Nanobody variants against a bacterial DUF3303 domain-containing protein

Target, a DUF3303 domain-containing protein: MALYVAFFRFKPGTNVLQGLEAFERRKTFRHPRQARVLAELWVNAPEGLPQVVLAWEADDEGPGDYYEAAWGDLFDITIAPATLPVSELPADLPESLRQQLK

Starting nanobody, numbered sequentially along the chain: QVQLQESGGGLVQAGGSLRLSCTTSGRTSDIKAISWFRQAPGEEREFVGAIIWRIDPTYYADSVKGRFTISRDNAKNTFYLQMNSLKTEDTAVYYCAAGVRVSSLLSLRLSYWGQGTQVTVSS

Predicted complex (target, then binder):
């Protein structure tokens, strides 16, 4: 298990109707079963900031590939592996995540 | 470079079936996903479904789930969209797009797109 974060930025030239279409598409979109979603935030941000911030736990890159396959026509998506600070981790954090923080 | 060409579009009666093809060529080993999208006149593009190489199976939009099936023929470098129980609402230009791994990123990019094929469903 590893942690991932994704930043979704609308492609240049996206208009208001395409932005509303993303919300409509989200209503019927289901996250892949291989992703344990930790956070999904839709951001009313100024230019240059991501419009969606998504964090999940998964065994591999599969869920990230799925997000690009389903949303890559509307968004430029950047995905990175992530970790949590050790001093702030819950006592029940999975051992695989604790190993990544050493 | 990867090239994509859709084919198999046409006119079909509601309730009928049609199979679209997405033929890939060039550096096809770079492809890790094939996505299908559609766009009707005056509407925004809609995700239809995707097949992701070597990862758990095909994902479909709720509007087509149970009616459409994506499959592949590796020997022909071709991906299929089988469309059954077609409705007039399925009328659109259908596009395939190839996801490739960018060497500096963990994720794919939908970098290659076909030109589209028209599907018209009449009542």
């Amino acid at each position: 298990m590893a942690l991932y974060v994704a930043f979704f930025r609308f492609k240049p030239g996206t208009n208001v109707l395409q932005g509303l279409e993303a919300f409509e598409r989200r209503k019927t979109f289901r996250h892949p079963r291989q992703a344990r979603v930790l956070a999904e935030l839709w951001v009313n941000a100024p230019e240059g900031l991501p419009q969606v911030v998504l964090a999940w736990e998964a065994d591999d890159e599969g869920p990230g590939d799925y997000y690009e396959a389903a949303w890559g026509d509307l968004f430029d998506i950047t995905i990175a592996p992530a970790t949590l600070p050790v001093s702030e981790l819950p006592a029940d954090l999975p051992e695989s995540l604790r190993q990544q923080l050493k | 470079q990867v090239q994509l060409q859709e084919s198999g579009g046409g006119l079909v009666q509601a309730g009928g079936s049609l199979r679209l093809s997405c033929t890939t060529s060039g550096r096809t080993s770079d492809i890790k996903a094939i996505s299908w999208f559609r766009q009707a006149p005056g509407e925004e593009r809609e995700f239809v479904g995707a097949i992701i190489w070597r990862i758990d199976p095909t994902y479909y939009a709720d509007s087509v789930k149970g009616r459409f099936t994506i499959s592949r023929d590796n020997a022909k470098n071709t991906f299929y969209l089988q469309m059954n129980s077609l409705k007039t609402e399925d009328t659109a230009v259908y596009y395939c797009a190839a996801g490739v791994r960018v060497s500096s990123l963990l994720s794919l990019r939908l970098s290659y797109w076909g030109q589209g094929t028209q599907v018209t469903v009449s009542s």

All structures and binding outcomes here are computational predictions, and none has been measured.

Round 1. Problem: How does the binder fare with R to K at position 101 and L to Y at position 108, both in CDR3? Solution: Predicted affinity decreases, so the starting design remains the parent. Its R101 forms a salt bridge with target D65, and its L108 rests against target D65 and E68. The variant cannot be placed reliably, and neither mutation can be singled out.

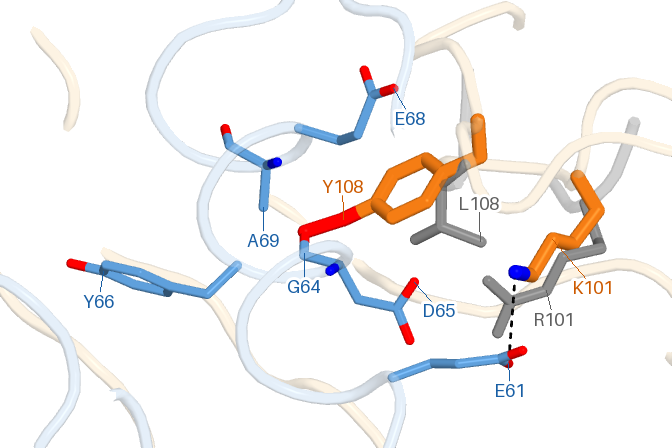
R to K at position 101 and L to Y at position 108 (old side chains gray, new orange), with target residues including D65 and E68 in blue. Dashes in these pictures mark polar contacts in a single prediction; the description keeps to bonds found in a majority of the models.

Round 2. Problem: What follows from S to A at position 35, in CDR1? Solution: This is predicted to weaken binding greatly. Alanine lacks the hydroxyl that hydrogen-bonds to the backbone of target A69, which may be why no dependable binding mode emerges.

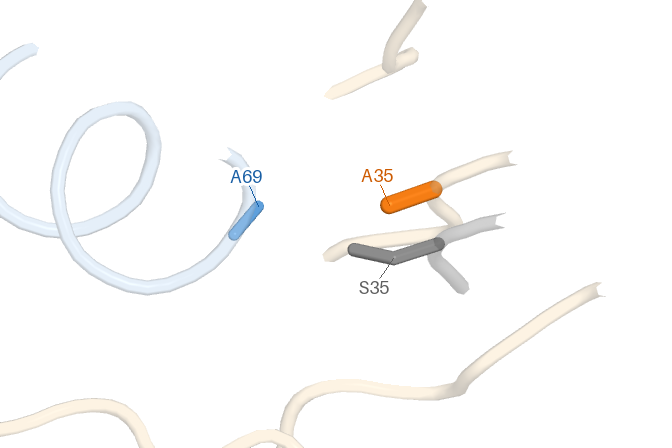
S to A at position 35, beside target A69.

Round 3. Problem: What about A to L at position 50, in CDR2, with L to K at position 108? Solution: The pair comes out far behind in the prediction. Binder A50 only grazes target A69. Leucine might crowd that spot, or lysine might pack poorly at 108, but the variant's placement is too uncertain to tell.

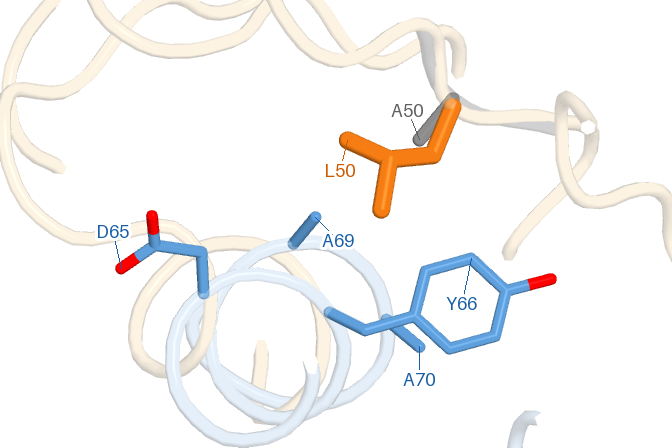
A to L at position 50, overlaid on the parent's pose near target D65, Y66, A69 and A70.

Round 4. Problem: What does L to I at position 108 do? Solution: Predicted affinity increases sharply, and this variant becomes the parent. I108 keeps the packing against target D65 and E68 and adds a hydrogen bond from its backbone to D65. Binder I55 and S107 gain contacts with target Q34 and G64, respectively, and binder D62 bonds backbone to backbone with target T28. Branching nearer the backbone may seat CDR3 better against this helix.

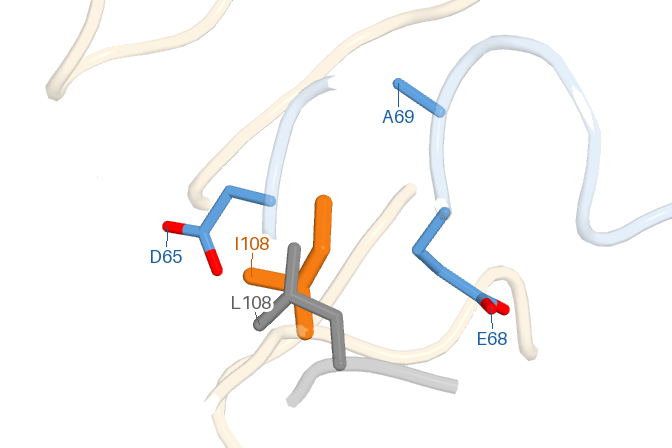
L to I at position 108, with target D65, E68 and A69.

Round 5. Problem: How does R to K at position 101 fare alone? Solution: It is predicted to be harmless but no better, so the parent stays. Lysine gives up the salt bridge to target D65 and finds no lasting partner. The bridge seems dispensable, which casts suspicion on the tyrosine in round 1, although that parent differs.

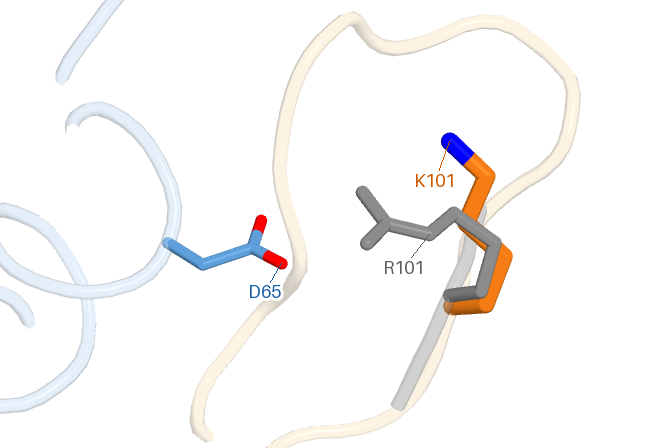
R to K at position 101, with target D65.

Round 6. Problem: What comes of S to T at position 35 plus L to F at position 110, in CDR3? Solution: The variant is expected to be a much weaker binder. The parent's L110 lies against target E68, A69 and G72, with its backbone bonded to E68, and its S35 also meets A69. Extra bulk may not fit here, but there is no trustworthy pose to confirm it.

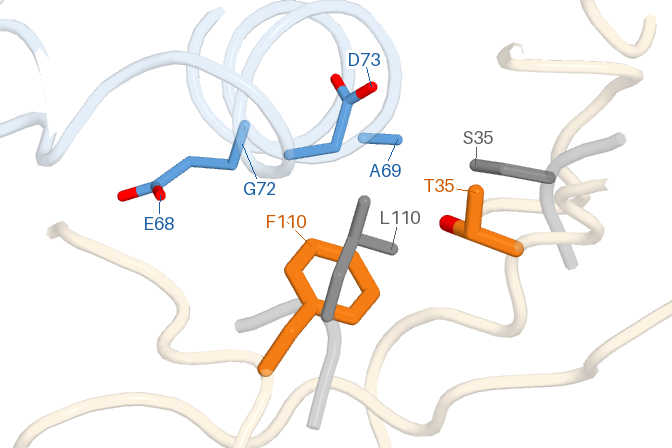
S to T at position 35 and L to F at position 110, with target E68, A69, G72 and D73.

Round 7. Problem: What happens with K to R at position 32, in CDR1, and P to A at position 57, in CDR2? Solution: The pair comes out ahead in the prediction, and both mutations are carried forward. Position 32 has no stable target contact either way, and A57 loses proline's faint touch on target R33 and Q34. Among other shifts, binder F47 gains target Y66 and binder R101 loses its salt bridge. These contacts do not clearly explain the gain.

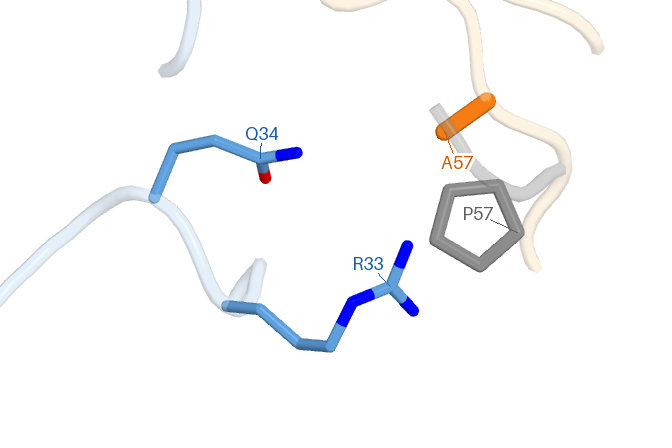
P to A at position 57, with target R33 and Q34.

Round 8. Problem: Where does Y to S at position 59, in CDR2, leave the design? Solution: Predicted affinity is about unchanged, and the parent keeps tyrosine. Y59 touches target P32 and Y66 and hydrogen-bonds to target Q34. Serine retains only Y66, but adds a hydrogen bond to it that may compensate.

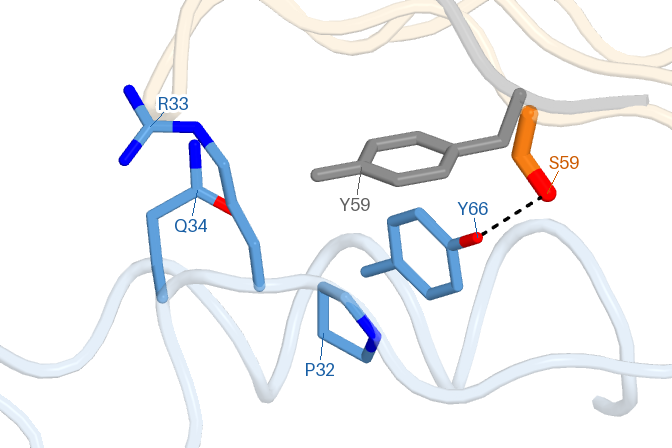
Y to S at position 59, with target P32, R33, Q34 and Y66.

Round 9. Problem: What is the effect of I to V at position 55, in CDR2? Solution: The mutation is predicted to be harmful. Isoleucine spans target Q34 and G62, whereas valine reaches only G62 and is probably too short. Binder F47 also loses target Y66, and the backbone bond to target T28 disappears.

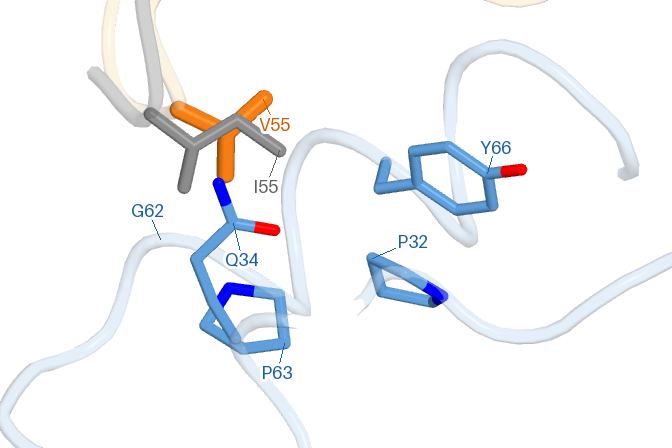
I to V at position 55, with target residues including Q34 and G62.

Round 10. Problem: How does I to S at position 108 compare with the parent? Solution: Predicted affinity decreases steeply, and no convincing complex forms. Small, polar serine probably cannot replace isoleucine's packing against target D65 and E68.

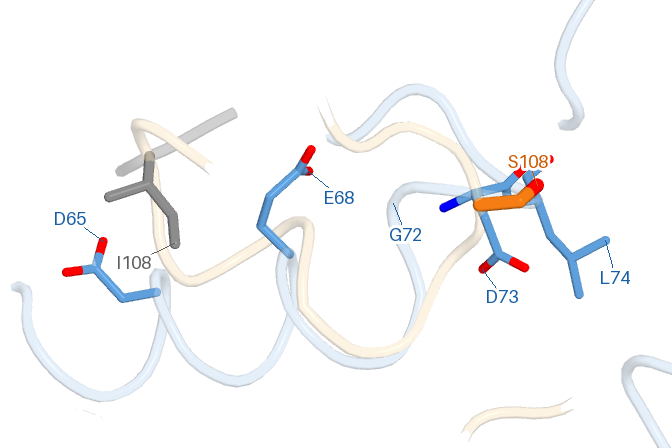
I to S at position 108, overlaid on the parent's pose, with target residues including D65 and E68.

Round 11. Problem: What results from I to M at position 52, in CDR2, and L to M at position 106, in CDR3? Solution: Together they are predicted to be very harmful. M52 still touches target D65 and Y66, while M106 keeps target E61 and P81 but trades strand residues I79 and A80 for Y4. Contacts with target R25, T28 and Q34 are lost elsewhere. Either mutation could be responsible.

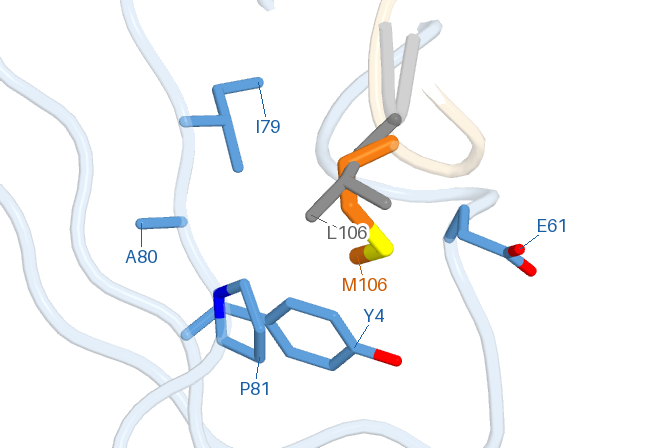
L to M at position 106, with target Y4, E61, I79, A80 and P81.

Round 12. Problem: And I to M at position 52 by itself? Solution: It falls far behind in the prediction. Its contacts slide from target D65 and Y66 to Y66 and A69, and binder F47 shifts from target Y66 to A69. Flexible methionine may fit this helix less snugly. This mutation could account for round 11, leaving the effect at 106 unknown.

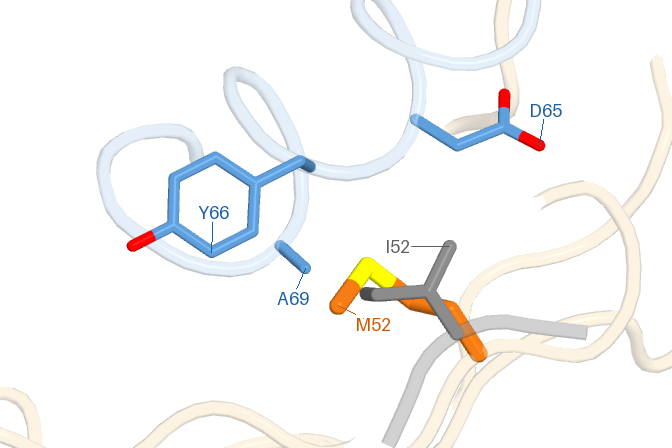
I to M at position 52, with target D65, Y66 and A69.

Round 13. Problem: What does R to N at position 109, in CDR3, bring? Solution: A far weaker binder is expected. R109 forms a salt bridge with target E68 and a hydrogen bond to the backbone of target I77. The variant has no reliable pose, so the cause could be those lost bonds or asparagine itself.

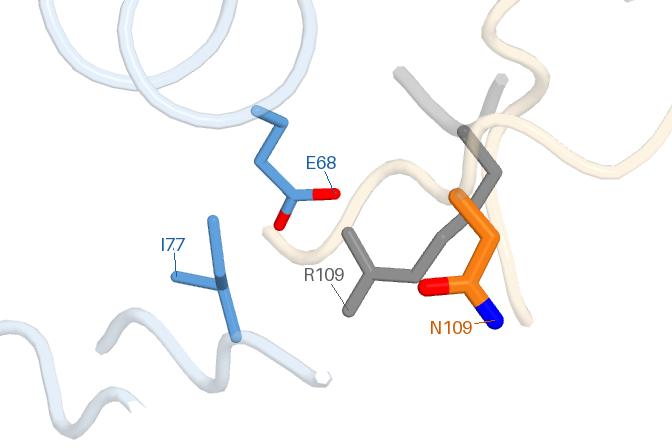
R to N at position 109, with target E68 and I77.

Round 14. Problem: How does I to L at position 55 turn out? Solution: It is predicted to strengthen binding and joins the parent. Leucine holds on to target Q34 and G62 and also reaches P63, plausibly because it branches farther from the backbone.

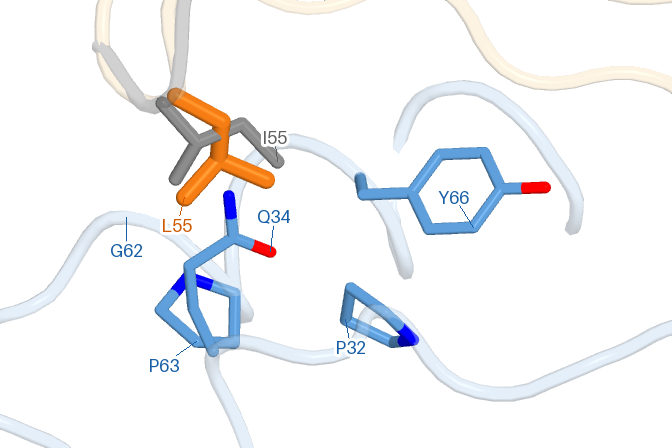
I to L at position 55, with target residues including Q34, G62 and P63.

Round 15. Problem: What happens with R to H at position 109? Solution: The variant comes out about level in the prediction, and the parent keeps arginine. Histidine merely brushes target E68, making neither of arginine's bonds, and binder L106 loses target E61. Losing those bonds is therefore unlikely to explain round 13 alone.

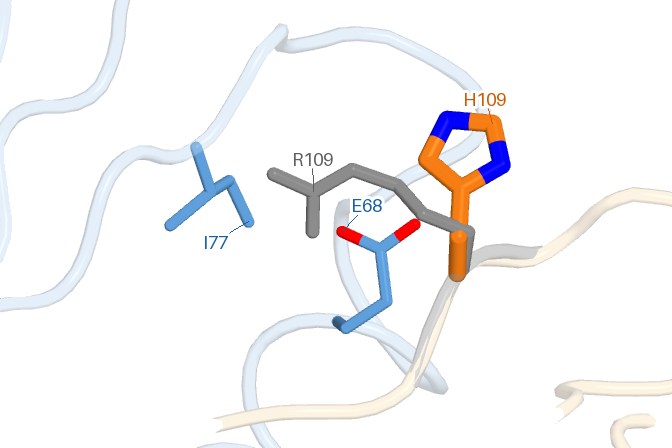
R to H at position 109, with target E68 and I77.

Round 16. Problem: What about R to Q at position 54 with L to D at position 55, both in CDR2? Solution: Predicted affinity decreases greatly. R54's salt bridges with target E61 and D65 give way to Q54's hydrogen bond with target D60. D55 bonds to target Q34 but loses leucine's packing, and contacts with target R25 and T28 are lost elsewhere. A more negative loop probably suits this acidic patch poorly, though the two mutations cannot be separated.

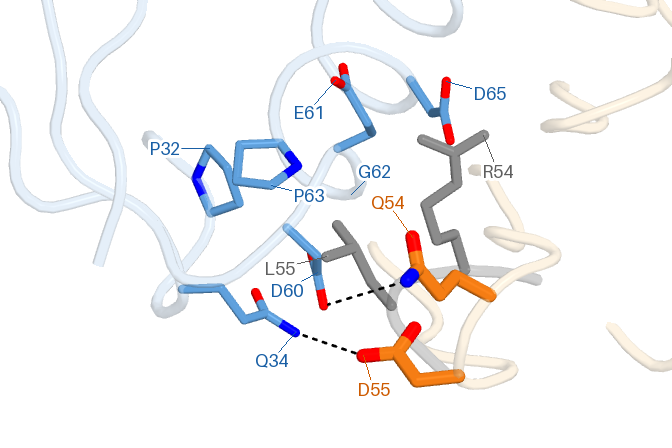
R to Q at position 54 and L to D at position 55, with target residues including Q34, D60, E61 and D65.

The best design overall, from round 14, is expected to be a much stronger binder than the start and carries R32, L55, A57 and I108: QVQLQESGGGLVQAGGSLRLSCTTSGRTSDIRAISWFRQAPGEEREFVGAIIWRLDATYYADSVKGRFTISRDNAKNTFYLQMNSLKTEDTAVYYCAAGVRVSSLLSIRLSYWGQGTQVTVSS

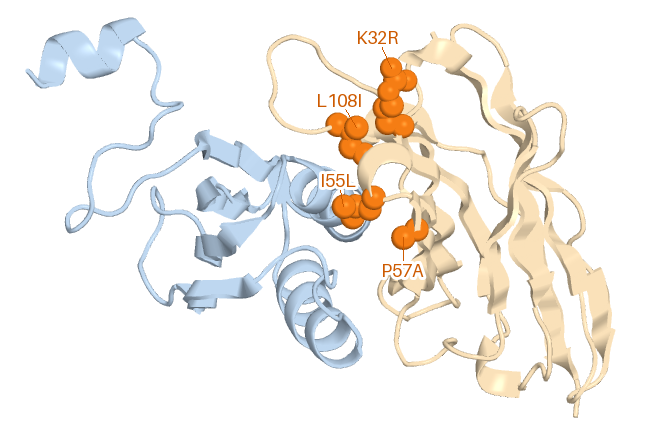
The final complex, with the target pale blue, the binder pale orange and side chains that differ from the start as orange spheres.

The predictions favor a binder that fits closely along the target's acidic helical stretch from E61 to D73. They prefer isoleucine at binder positions 108 and 52, leucine at 55 and serine's hydroxyl at 35. Binder R54 supplies a complementary charge, and L106 and L110 supply hydrophobic packing, though none is varied alone. The untested framework residues F37, R45, F47 and W113 together cover target R25, A70 and D73.

The predictions tolerate serine at binder position 59, lysine at 101 and histidine at 109. They disfavor alanine at 35, methionine at 52, valine at 55, serine at 108 and asparagine at 109. On the weaker evidence of paired mutations, they also discourage added bulk near target A69 and a more negative CDR2.